# Substitutions at the interface between a nanobody and janus-B

The nanobody studied here covers a surface of the *Drosophila melanogaster* sex-regulated protein janus-B that centres on a helix, with adjoining strands and loops. The helix presents hydrophobic side chains alongside acidic ones. All structures are computed, and the effect of each substitution is likewise deduced from a prediction, not measured.

Target sequence: MKMFKSLRLLPHIVSPFQKCYSTDLISLVGVPRVKITKGQNRYLLVNIHTHGFTKYGRVIVRGADVDNHLAVFDSILEELEPEGICAKILGGGRILNEAENKKIKIYGTSRTFGGADHTRTRNILQAWTTYKDFKITVKQ

Starting nanobody: QLQLVESGGGLVQAGGSMRLSCAASGSISGYYMGWHRQAPGKQRELVAAIYDGDTAYDDSVKGRFTISRDNTKNTVYLQMNSLKVEDTAVYYCARANVYTGSRRYWGQGTQVTVSS

This is the structural model for those sequences.
Amino acid sequence: MKMFKSLRLLPHIVSPFQKCYSTDLISLVGVPRVKITKGQNRYLLVNIHTHGFTKYGRVIVRGADVDNHLAVFDSILEELEPEGICAKILGGGRILNEAENKKIKIYGTSRTFGGADHTRTRNILQAWTTYKDFKITVKQ
Amino acid sequence: QLQLVESGGGLVQAGGSMRLSCAASGSISGYYMGWHRQAPGKQRELVAAIYDGDTAYDDSVKGRFTISRDNTKNTVYLQMNSLKVEDTAVYYCARANVYTGSRRYWGQGTQVTVSS
């Protein structure tokens, strides 16, 4: 069966993106839309998706008290990889979460990943049960 | 398929220095590259990362460890100075594409043991 060399090449020719990590819509909705800490956060706005199918993605907010947005990016990969979920970074900035005063300020940019649409971030936070009664402001 | 091979680990006395290398079988230019470590009985943790001219370090290694890259050799380095016993771990190299997918590719790891 010497002619079957091409059969082994067919899987190689098929793009990895056609056979990317498969997850259903339920797996994506199981990912919390918001994870931020109390106090100062560097944050990323992220479109999570089935690998290669960004049109069915969800936008999430991830922040942490770290001194570089690369650490936020790495933590997002650590969270999503076991679920087979991919992440496209939409930009970043900062979140000051004054939880005691029910106030959140969204501002700044990420040098590494560029600026996020902070209005989109505010809308996501305002819809989140924990922050629905917070005063959430955006600063340039 | 991309392969990452770590080297340069071994036994070193506390206060010593060591340089780890991560040789990639493909391009690392334009990719996120990271060093992680896993100590016995602990979760794997980020040590250092480099992307697009930026670097990040875990607080426990700031000022002691330096990540660098040589895109022409497809190699990432971790220079470790002033080593402490708590730096004892298996060190792993990782690569990720920020824009097309988030899955990190991992090396097999290299053991670093710091004796007192």
């Amino acid at each position: 069966m010497k002619m079957f060399k091409s059969l082994r090449l067919l899987p190689h020719i098929v793009s990895p993106f056609q056979k990317c990590y498969s997850t259903d819509l339920i797996s994506l909705v199981g990912v919390p839309r918001v994870k931020i800490t109390k106090g100062q956060n560097r944050y990323l706005l992220v479109n999570i998706h089935t690998h290669g199918f960004t049109k069915y993605g969800r936008v999430i907010v991830r922040g942490a008290d770290v001194d570089n947005h690369l650490a936020v990016f790495d933590s997002i990969l650590e969270e999503l990889e076991p679920e087979g979920i991919c992440a496209k970074i939409l930009g970043g900035g900062r979140i000051l979460n004054e939880a005691e005063n029910k106030k959140i300020k969204i501002y700044g940019t990420s040098r590494t990943f560029g600026g996020a649409d902070h209005t989109r971030t505010r809308n996501i936070l305002q819809a989140w049960t924990t922050y629905k009664d917070f005063k959430i402001t955006v600063k340039q | 398929q991309l392969q990452l091979v770590e080297s340069g680990g071994g036994l070193v006395q506390a206060g010593g220095s060591m340089r780890l290398s991560c040789a990639a079988s493909g391009s690392i230019s334009g990719y996120y590259m990271g060093w992680h470590r896993q100590a016995p009985g602990k979760q794997r943790e980020l040590v250092a990362a480099i992307y697009d001219g930026d670097t990040a370090y875990d607080d426990s290694v700031k000022g002691r460890f330096t990540i660098s890259r040589d895109n022409t050799k497809n190699t990432v380095y971790l220079q470790m100075n002033s080593l402490k016993v708590e730096d004892t771990a298996v060190y792993y190299c990782a690569r990720a594409n920020v824009y097309t997918g988030s899955r990190r590719y991992w090396g097999q790891g290299t053991q670093v043991t710091v004796s007192s």

In the starting model, the target's hydrophobic Leu70 and Phe73 lie under binder residues Tyr32, Tyr51, Ala56, Ala96 and Val98. The target's acidic Asp74, Glu78 and Glu81 face binder Arg104, assisted by His36 and Arg44 of the framework. The binder's CDR2 loop also reaches target Asn68, Arg111 and Thr112. Each mutant is made from, and compared with, the current lead, which is initially the starting nanobody.

1. D54S is predicted to be harmless, with no clear benefit, and is not retained. In CDR2, Asp54 forms a salt bridge with target Arg111 and a hydrogen bond with Thr112. Serine gives up the bridge but keeps the hydrogen bond and rests against the threonine, suggesting that the negative charge is dispensable.

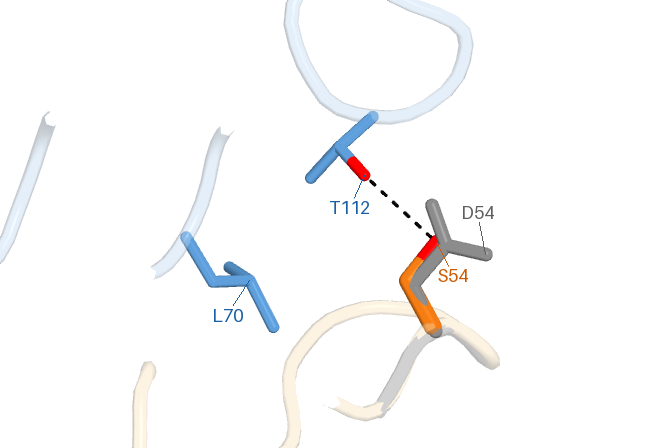
D54S beside target Leu70 and Thr112, with the old binder laid onto the new pose and the old side chain in gray, the new in orange and target residues in blue. Dashes in these pictures mark polar contacts in a single prediction; the description keeps to bonds found in a majority of the models.

2. R104L is predicted to destabilize the complex and is discarded. Arg104, in CDR3, pairs with target Asp74, Glu78 and Glu81 and lies against Leu77, whereas leucine only touches Glu81. The binder shifts, and its His36 and Arg44 lose their polar links to the helix. An uncharged side chain appears poorly suited to this acidic patch.

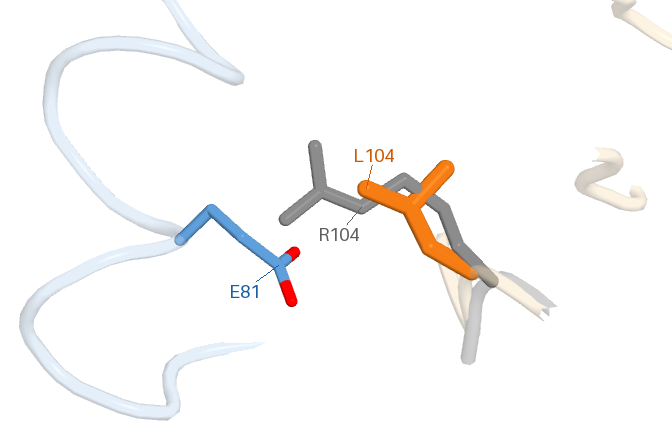
R104L near target Glu81, with the old binder superposed on the new pose.

3. G101H/R103F is predicted to be very harmful, and the current lead stands. Beforehand, Gly101 in CDR3 has no consistent partner and Arg103 only grazes target Glu81. The mutant cannot be placed reliably on the target, so the contacts neither explain the loss nor assign it to one substitution.

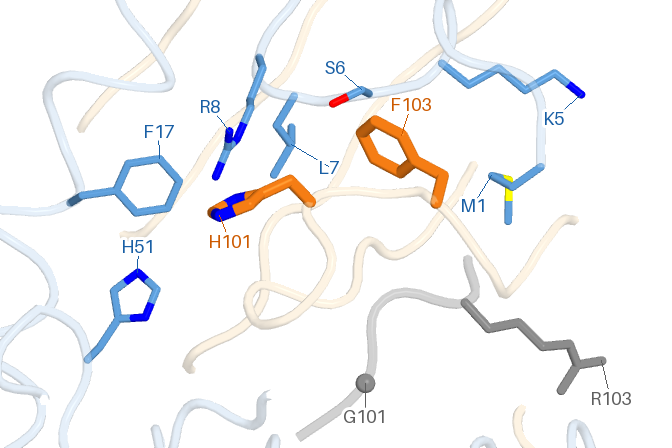
G101H/R103F, with the old binder overlaid on the new pose and target residues including Lys5, Arg8, Phe17 and His51.

4. S102Y is predicted to stabilize the complex slightly, and this mutant becomes the current lead. Ser102 in CDR3 hardly reaches target Cys86, while tyrosine lies against target His51. The larger ring may supply useful packing, although the pose also moves and binder Tyr51 loses contact with target Phe113.

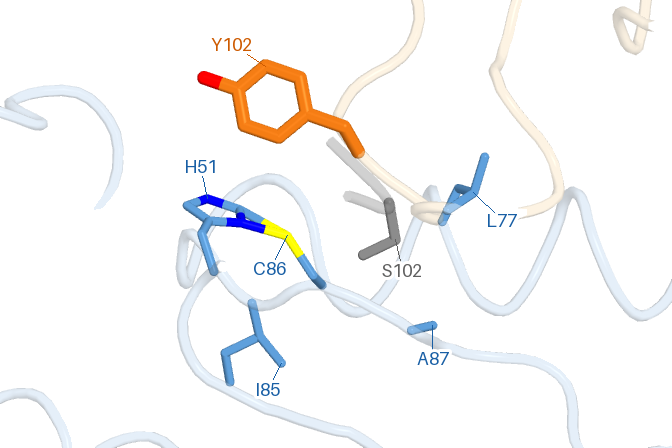
S102Y among target His51, Leu77, Ile85, Cys86 and Ala87.

5. D54E/Y102V is predicted to be harmful and is not kept. Asp54, which now touches target Arg111 and hydrogen bonds to Thr112, gives way to a glutamate that forms a salt bridge with Arg111 and a hydrogen bond with Asn68. Val102 meets target Cys20 in place of His51. As the pose shifts, binder Ala96 leaves target Phe73 and binder Arg104 loses its bridge to target Asp74. These losses may outweigh the gains, but neither substitution is isolated.

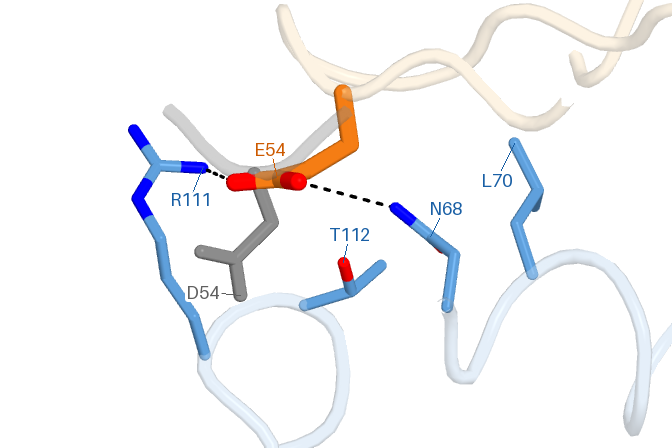
D54E with target Asn68, Leu70, Arg111 and Thr112.

6. With D54P, the prediction is a destabilized complex, so aspartate stays. Proline makes only glancing contact with target Asn68, Leu70 and Thr112. The likely cost is that nothing at this position replaces the aspartate's hydrogen bond to Thr112 or its contact with target Arg111.

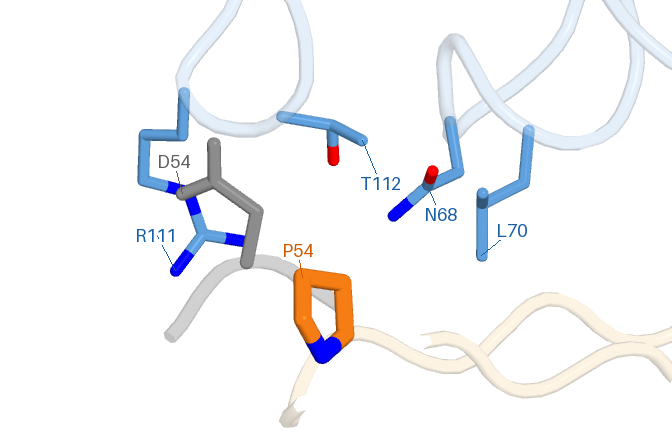
D54P with target Asn68, Leu70, Arg111 and Thr112.

7. D54Q/R104L is predicted to destabilize the complex greatly and is rejected. Gln54 still touches target Arg111 but lacks the hydrogen bond to Thr112. In an altered pose, Leu104 sits against target Pro16, and the arginine's salt bridges are gone. The earlier R104L mutant makes leucine a probable cause, though glutamine may contribute.

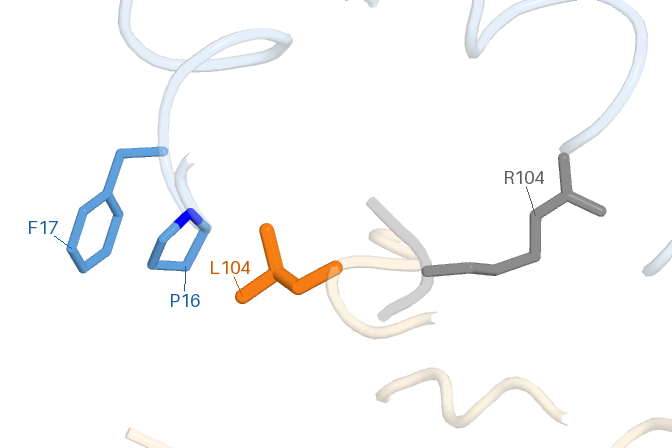
R104L near target Pro16 and Phe17, with the old binder superposed on the new pose.

8. Y32W is predicted to be neutral, leaving the current lead in place. Tyr32 in CDR1 covers target Leu70, Phe73 and Asp74 and hydrogen bonds to the last. Tryptophan covers the same residues without that bond, which suggests that a broad aromatic face can suffice here.

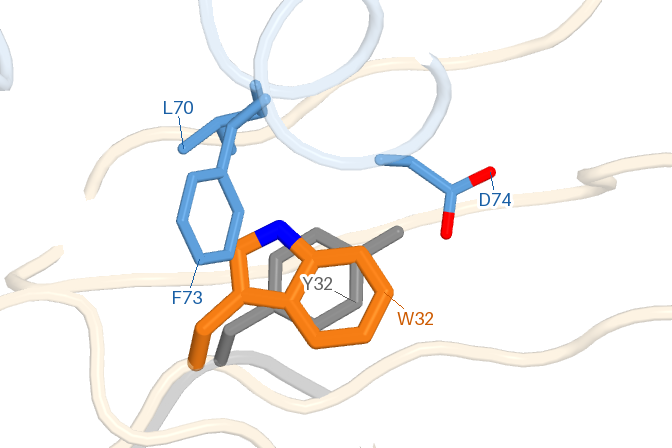
Y32W against target Leu70, Phe73 and Asp74.

9. Y32N is predicted to be severely harmful and is dropped. Where tyrosine sat over target Leu70, Phe73 and Asp74, asparagine yields no dependable binding pose. Given that tryptophan is tolerated, a small polar side chain probably leaves too much of this hydrophobic patch uncovered.

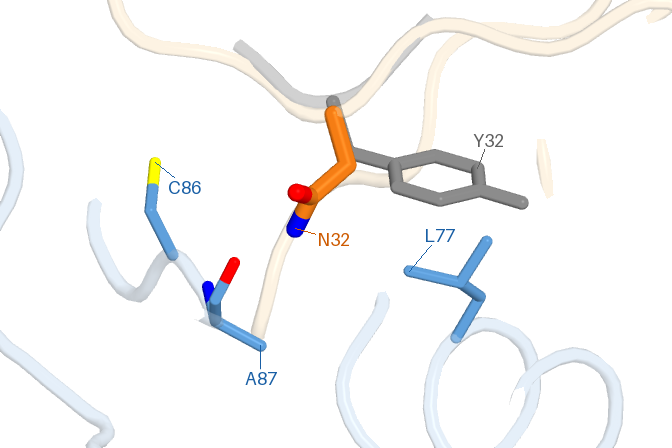
Y32N with target Leu77, Cys86 and Ala87, the old binder overlaid on the new pose.

10. D54P/T55N is predicted to stabilize the complex, and both substitutions join Tyr102 in the current lead. Pro54 loses the aspartate's bond to target Thr112 but touches Arg111 and gains a backbone hydrogen bond to Asn68. Asn55 preserves the threonine's backbone bond to target Asn68, and binder Asp52 gains one to target Thr112. Since D54P alone is predicted to be harmful, Asn55 may let the proline-containing loop settle more favorably. Its effect without proline is unknown.

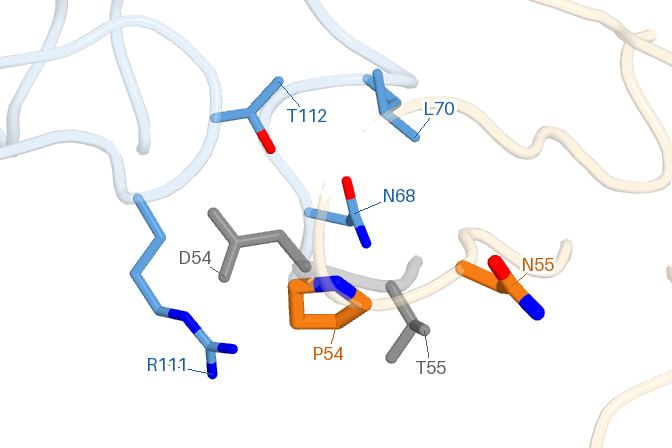
D54P/T55N beside target Asn68, Leu70, Arg111 and Thr112.

11. A96M brings a large predicted destabilization and is not carried forward. Ala96 in CDR3 lies directly against target Phe73, and the methionine mutant has no trustworthy pose. The simplest inference is that the space admits a methyl group but not a long side chain.

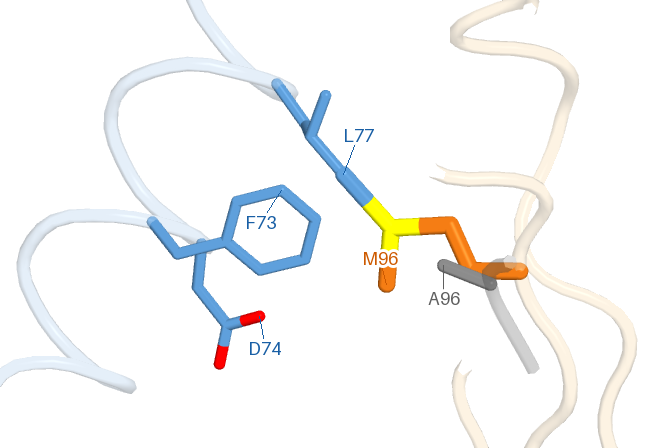
A96M with target Phe73, Asp74 and Leu77.

12. D52Q/P54L is predicted to be very harmful, so the current lead is unchanged. Gln52 only brushes target Thr112, losing the backbone hydrogen bond, and Leu54 contacts target Arg111 and Thr112 but no longer bonds to Asn68. Binder Asn55 also loses its bond to Asn68. Disruption of this CDR2 network is a plausible cause, for which either substitution or both could be responsible.

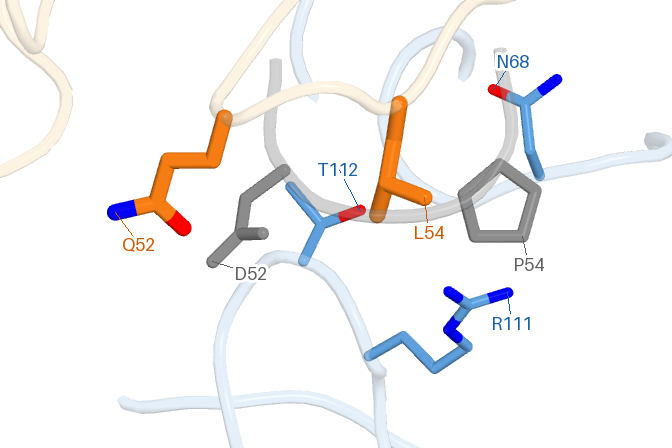
D52Q/P54L near target Asn68, Arg111 and Thr112.

13. G101S is predicted to leave stability about the same and is not adopted. In the current lead, Gly101 shares a main-chain hydrogen bond with target Ala87. Serine keeps it and adds contact with target Phe73 and Ala87, while binder Tyr102 exchanges target His51 for Lys19. A small side chain seems to fit, without net gain.

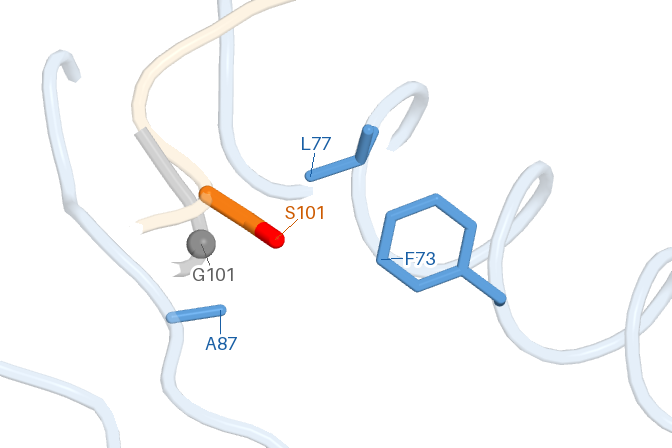
G101S beside target Phe73, Leu77 and Ala87.

14. I50A is predicted to be harmless but no improvement, and isoleucine remains. Either side chain at this CDR2 position only skims target Leu70, so the shortening probably removes little from the interface.

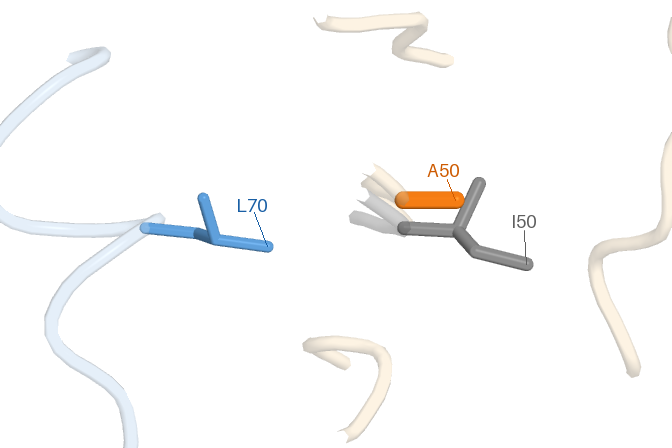
I50A near target Leu70.

15. For P54H, the predicted effect is negligible, and proline is retained. Histidine lies against target Arg111 and Thr112, but the proline's backbone bond to target Asn68 disappears, as does that between binder Asp52 and Thr112. Added packing, here or in CDR3, may compensate. Leucine touched the same residues in D52Q/P54L, however, so the contacts at this position do not explain the outcome by themselves.

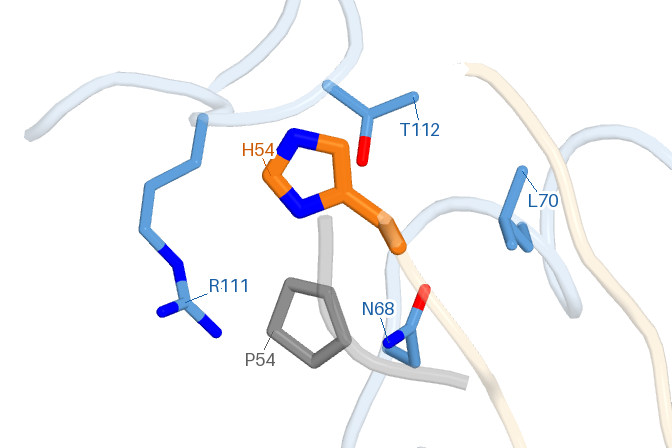
P54H with target Asn68, Leu70, Arg111 and Thr112.

16. R104Y is predicted to destabilize the complex strongly and is set aside. The salt bridges to target Asp74, Glu78 and Glu81 vanish, and tyrosine instead meets target Pro16, Phe17 and Cys20. Binder Ala96 and Tyr102 also lose their respective contacts with target Phe73 and His51. As with leucine, packing apparently cannot replace the positive charge.

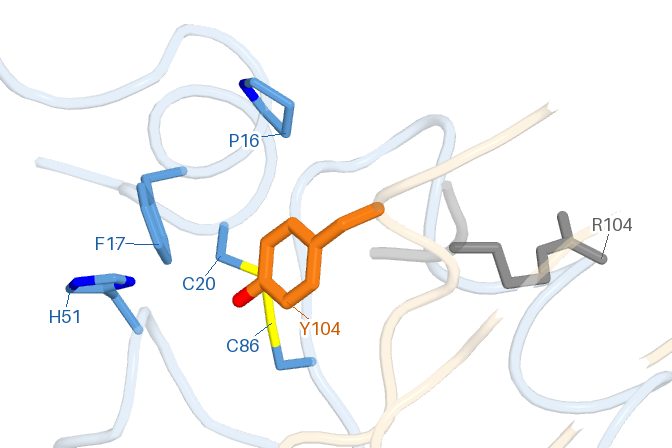
R104Y with target Pro16, Phe17, Cys20, His51 and Cys86, the old binder superposed on the new pose.

17. A56F is predicted to be slightly helpful and enters the current lead. Ala56 in CDR2 touches target Asn68 and Leu70; phenylalanine keeps both and extends to Ala71. There seems to be room here for a ring to cover more of the helix's nonpolar surface.

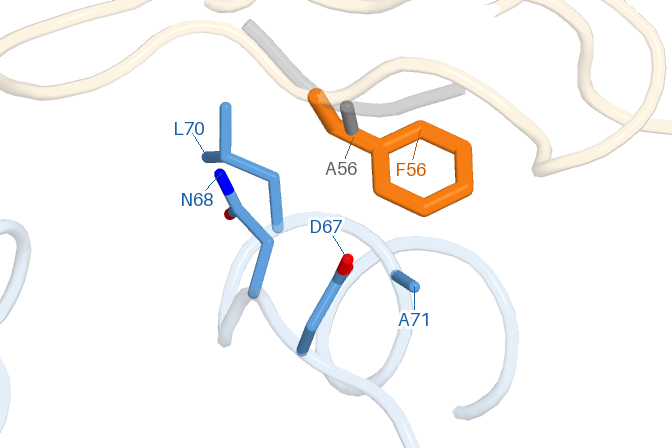
A56F against target Asp67, Asn68, Leu70 and Ala71.

18. R103D is predicted to be highly harmful and is discarded. Arg103 rests against target Glu81, so aspartate places one negative charge beside another. Binder Arg44 also loses its bridge to target Glu78, and binder Phe56 its contact with target Leu70. Repulsion is the likely explanation, and new hydrogen bonds from binder Tyr102 and Trp106 do not appear to offset it.

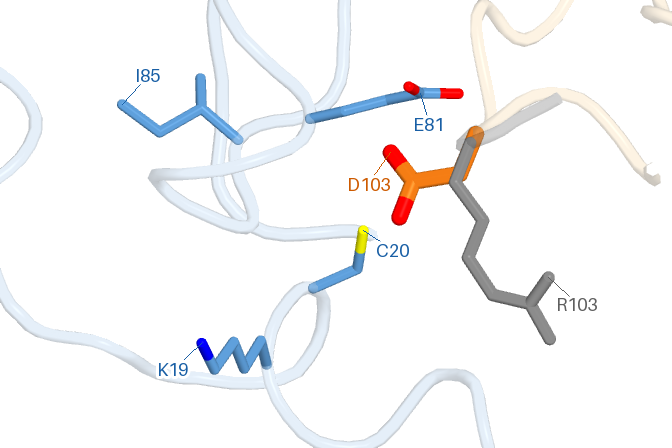
R103D near target Lys19, Cys20, Glu81 and Ile85.

19. R104Y, now made in the presence of Phe56, is again predicted to destabilize the complex greatly, and arginine stays. Tyrosine touches target Phe4 and hydrogen bonds to target His51, giving up the bridges to Asp74, Glu78 and Glu81. Binder Arg44 loses target Glu78 as well. A similar outcome with different tyrosine partners points to the missing arginine interactions as the cause.

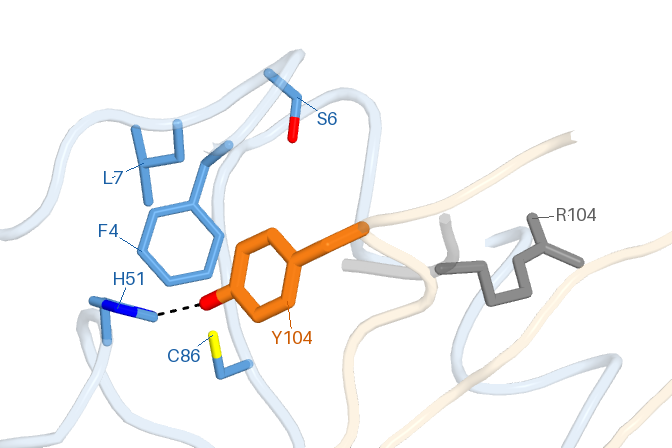
R104Y with target Phe4, Ser6, Leu7, His51 and Cys86, the old binder overlaid on the new pose.

The best design overall carries D54P/T55N/A56F/S102Y. It is predicted to form a far more stable complex than the starting nanobody, and its interface is modelled with confidence.

Final nanobody: QLQLVESGGGLVQAGGSMRLSCAASGSISGYYMGWHRQAPGKQRELVAAIYDGPNFYDDSVKGRFTISRDNTKNTVYLQMNSLKVEDTAVYYCARANVYTGYRRYWGQGTQVTVSS

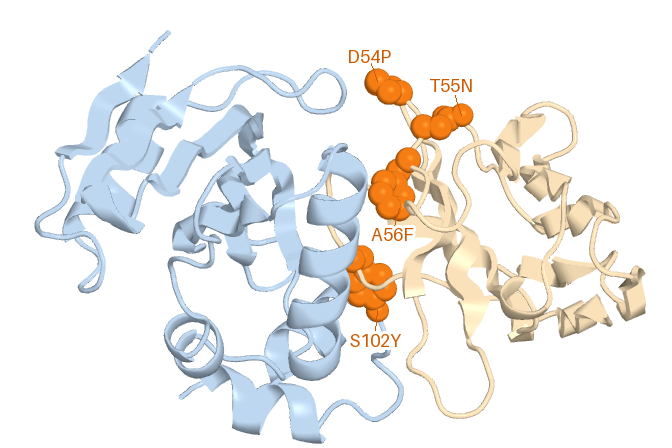
The final complex, with janus-B in pale blue, the nanobody in pale orange and the D54P/T55N/A56F/S102Y side chains as orange spheres.

The predictions favor a binder that matches both the charge and the hydrophobic surface of the janus-B helix. Opposite target Asp74, Glu78 and Glu81, they favor arginine at binder position 104, with His36 and Arg44 supplying further polar contacts. Over target Leu70 and Phe73, they favor an aromatic residue at binder position 32 and a small one at 96, while rings at 56 and 102 each add a little. In CDR2, a negative charge at 54 appears unnecessary, and the preferred arrangement is Pro54 together with Asn55, in a loop making backbone hydrogen bonds to target Asn68 and Thr112. The binder changes to avoid are an uncharged residue such as leucine or tyrosine at 104, an acid at 103, a small polar residue at 32, a long side chain at 96, and proline at 54 while threonine remains at 55.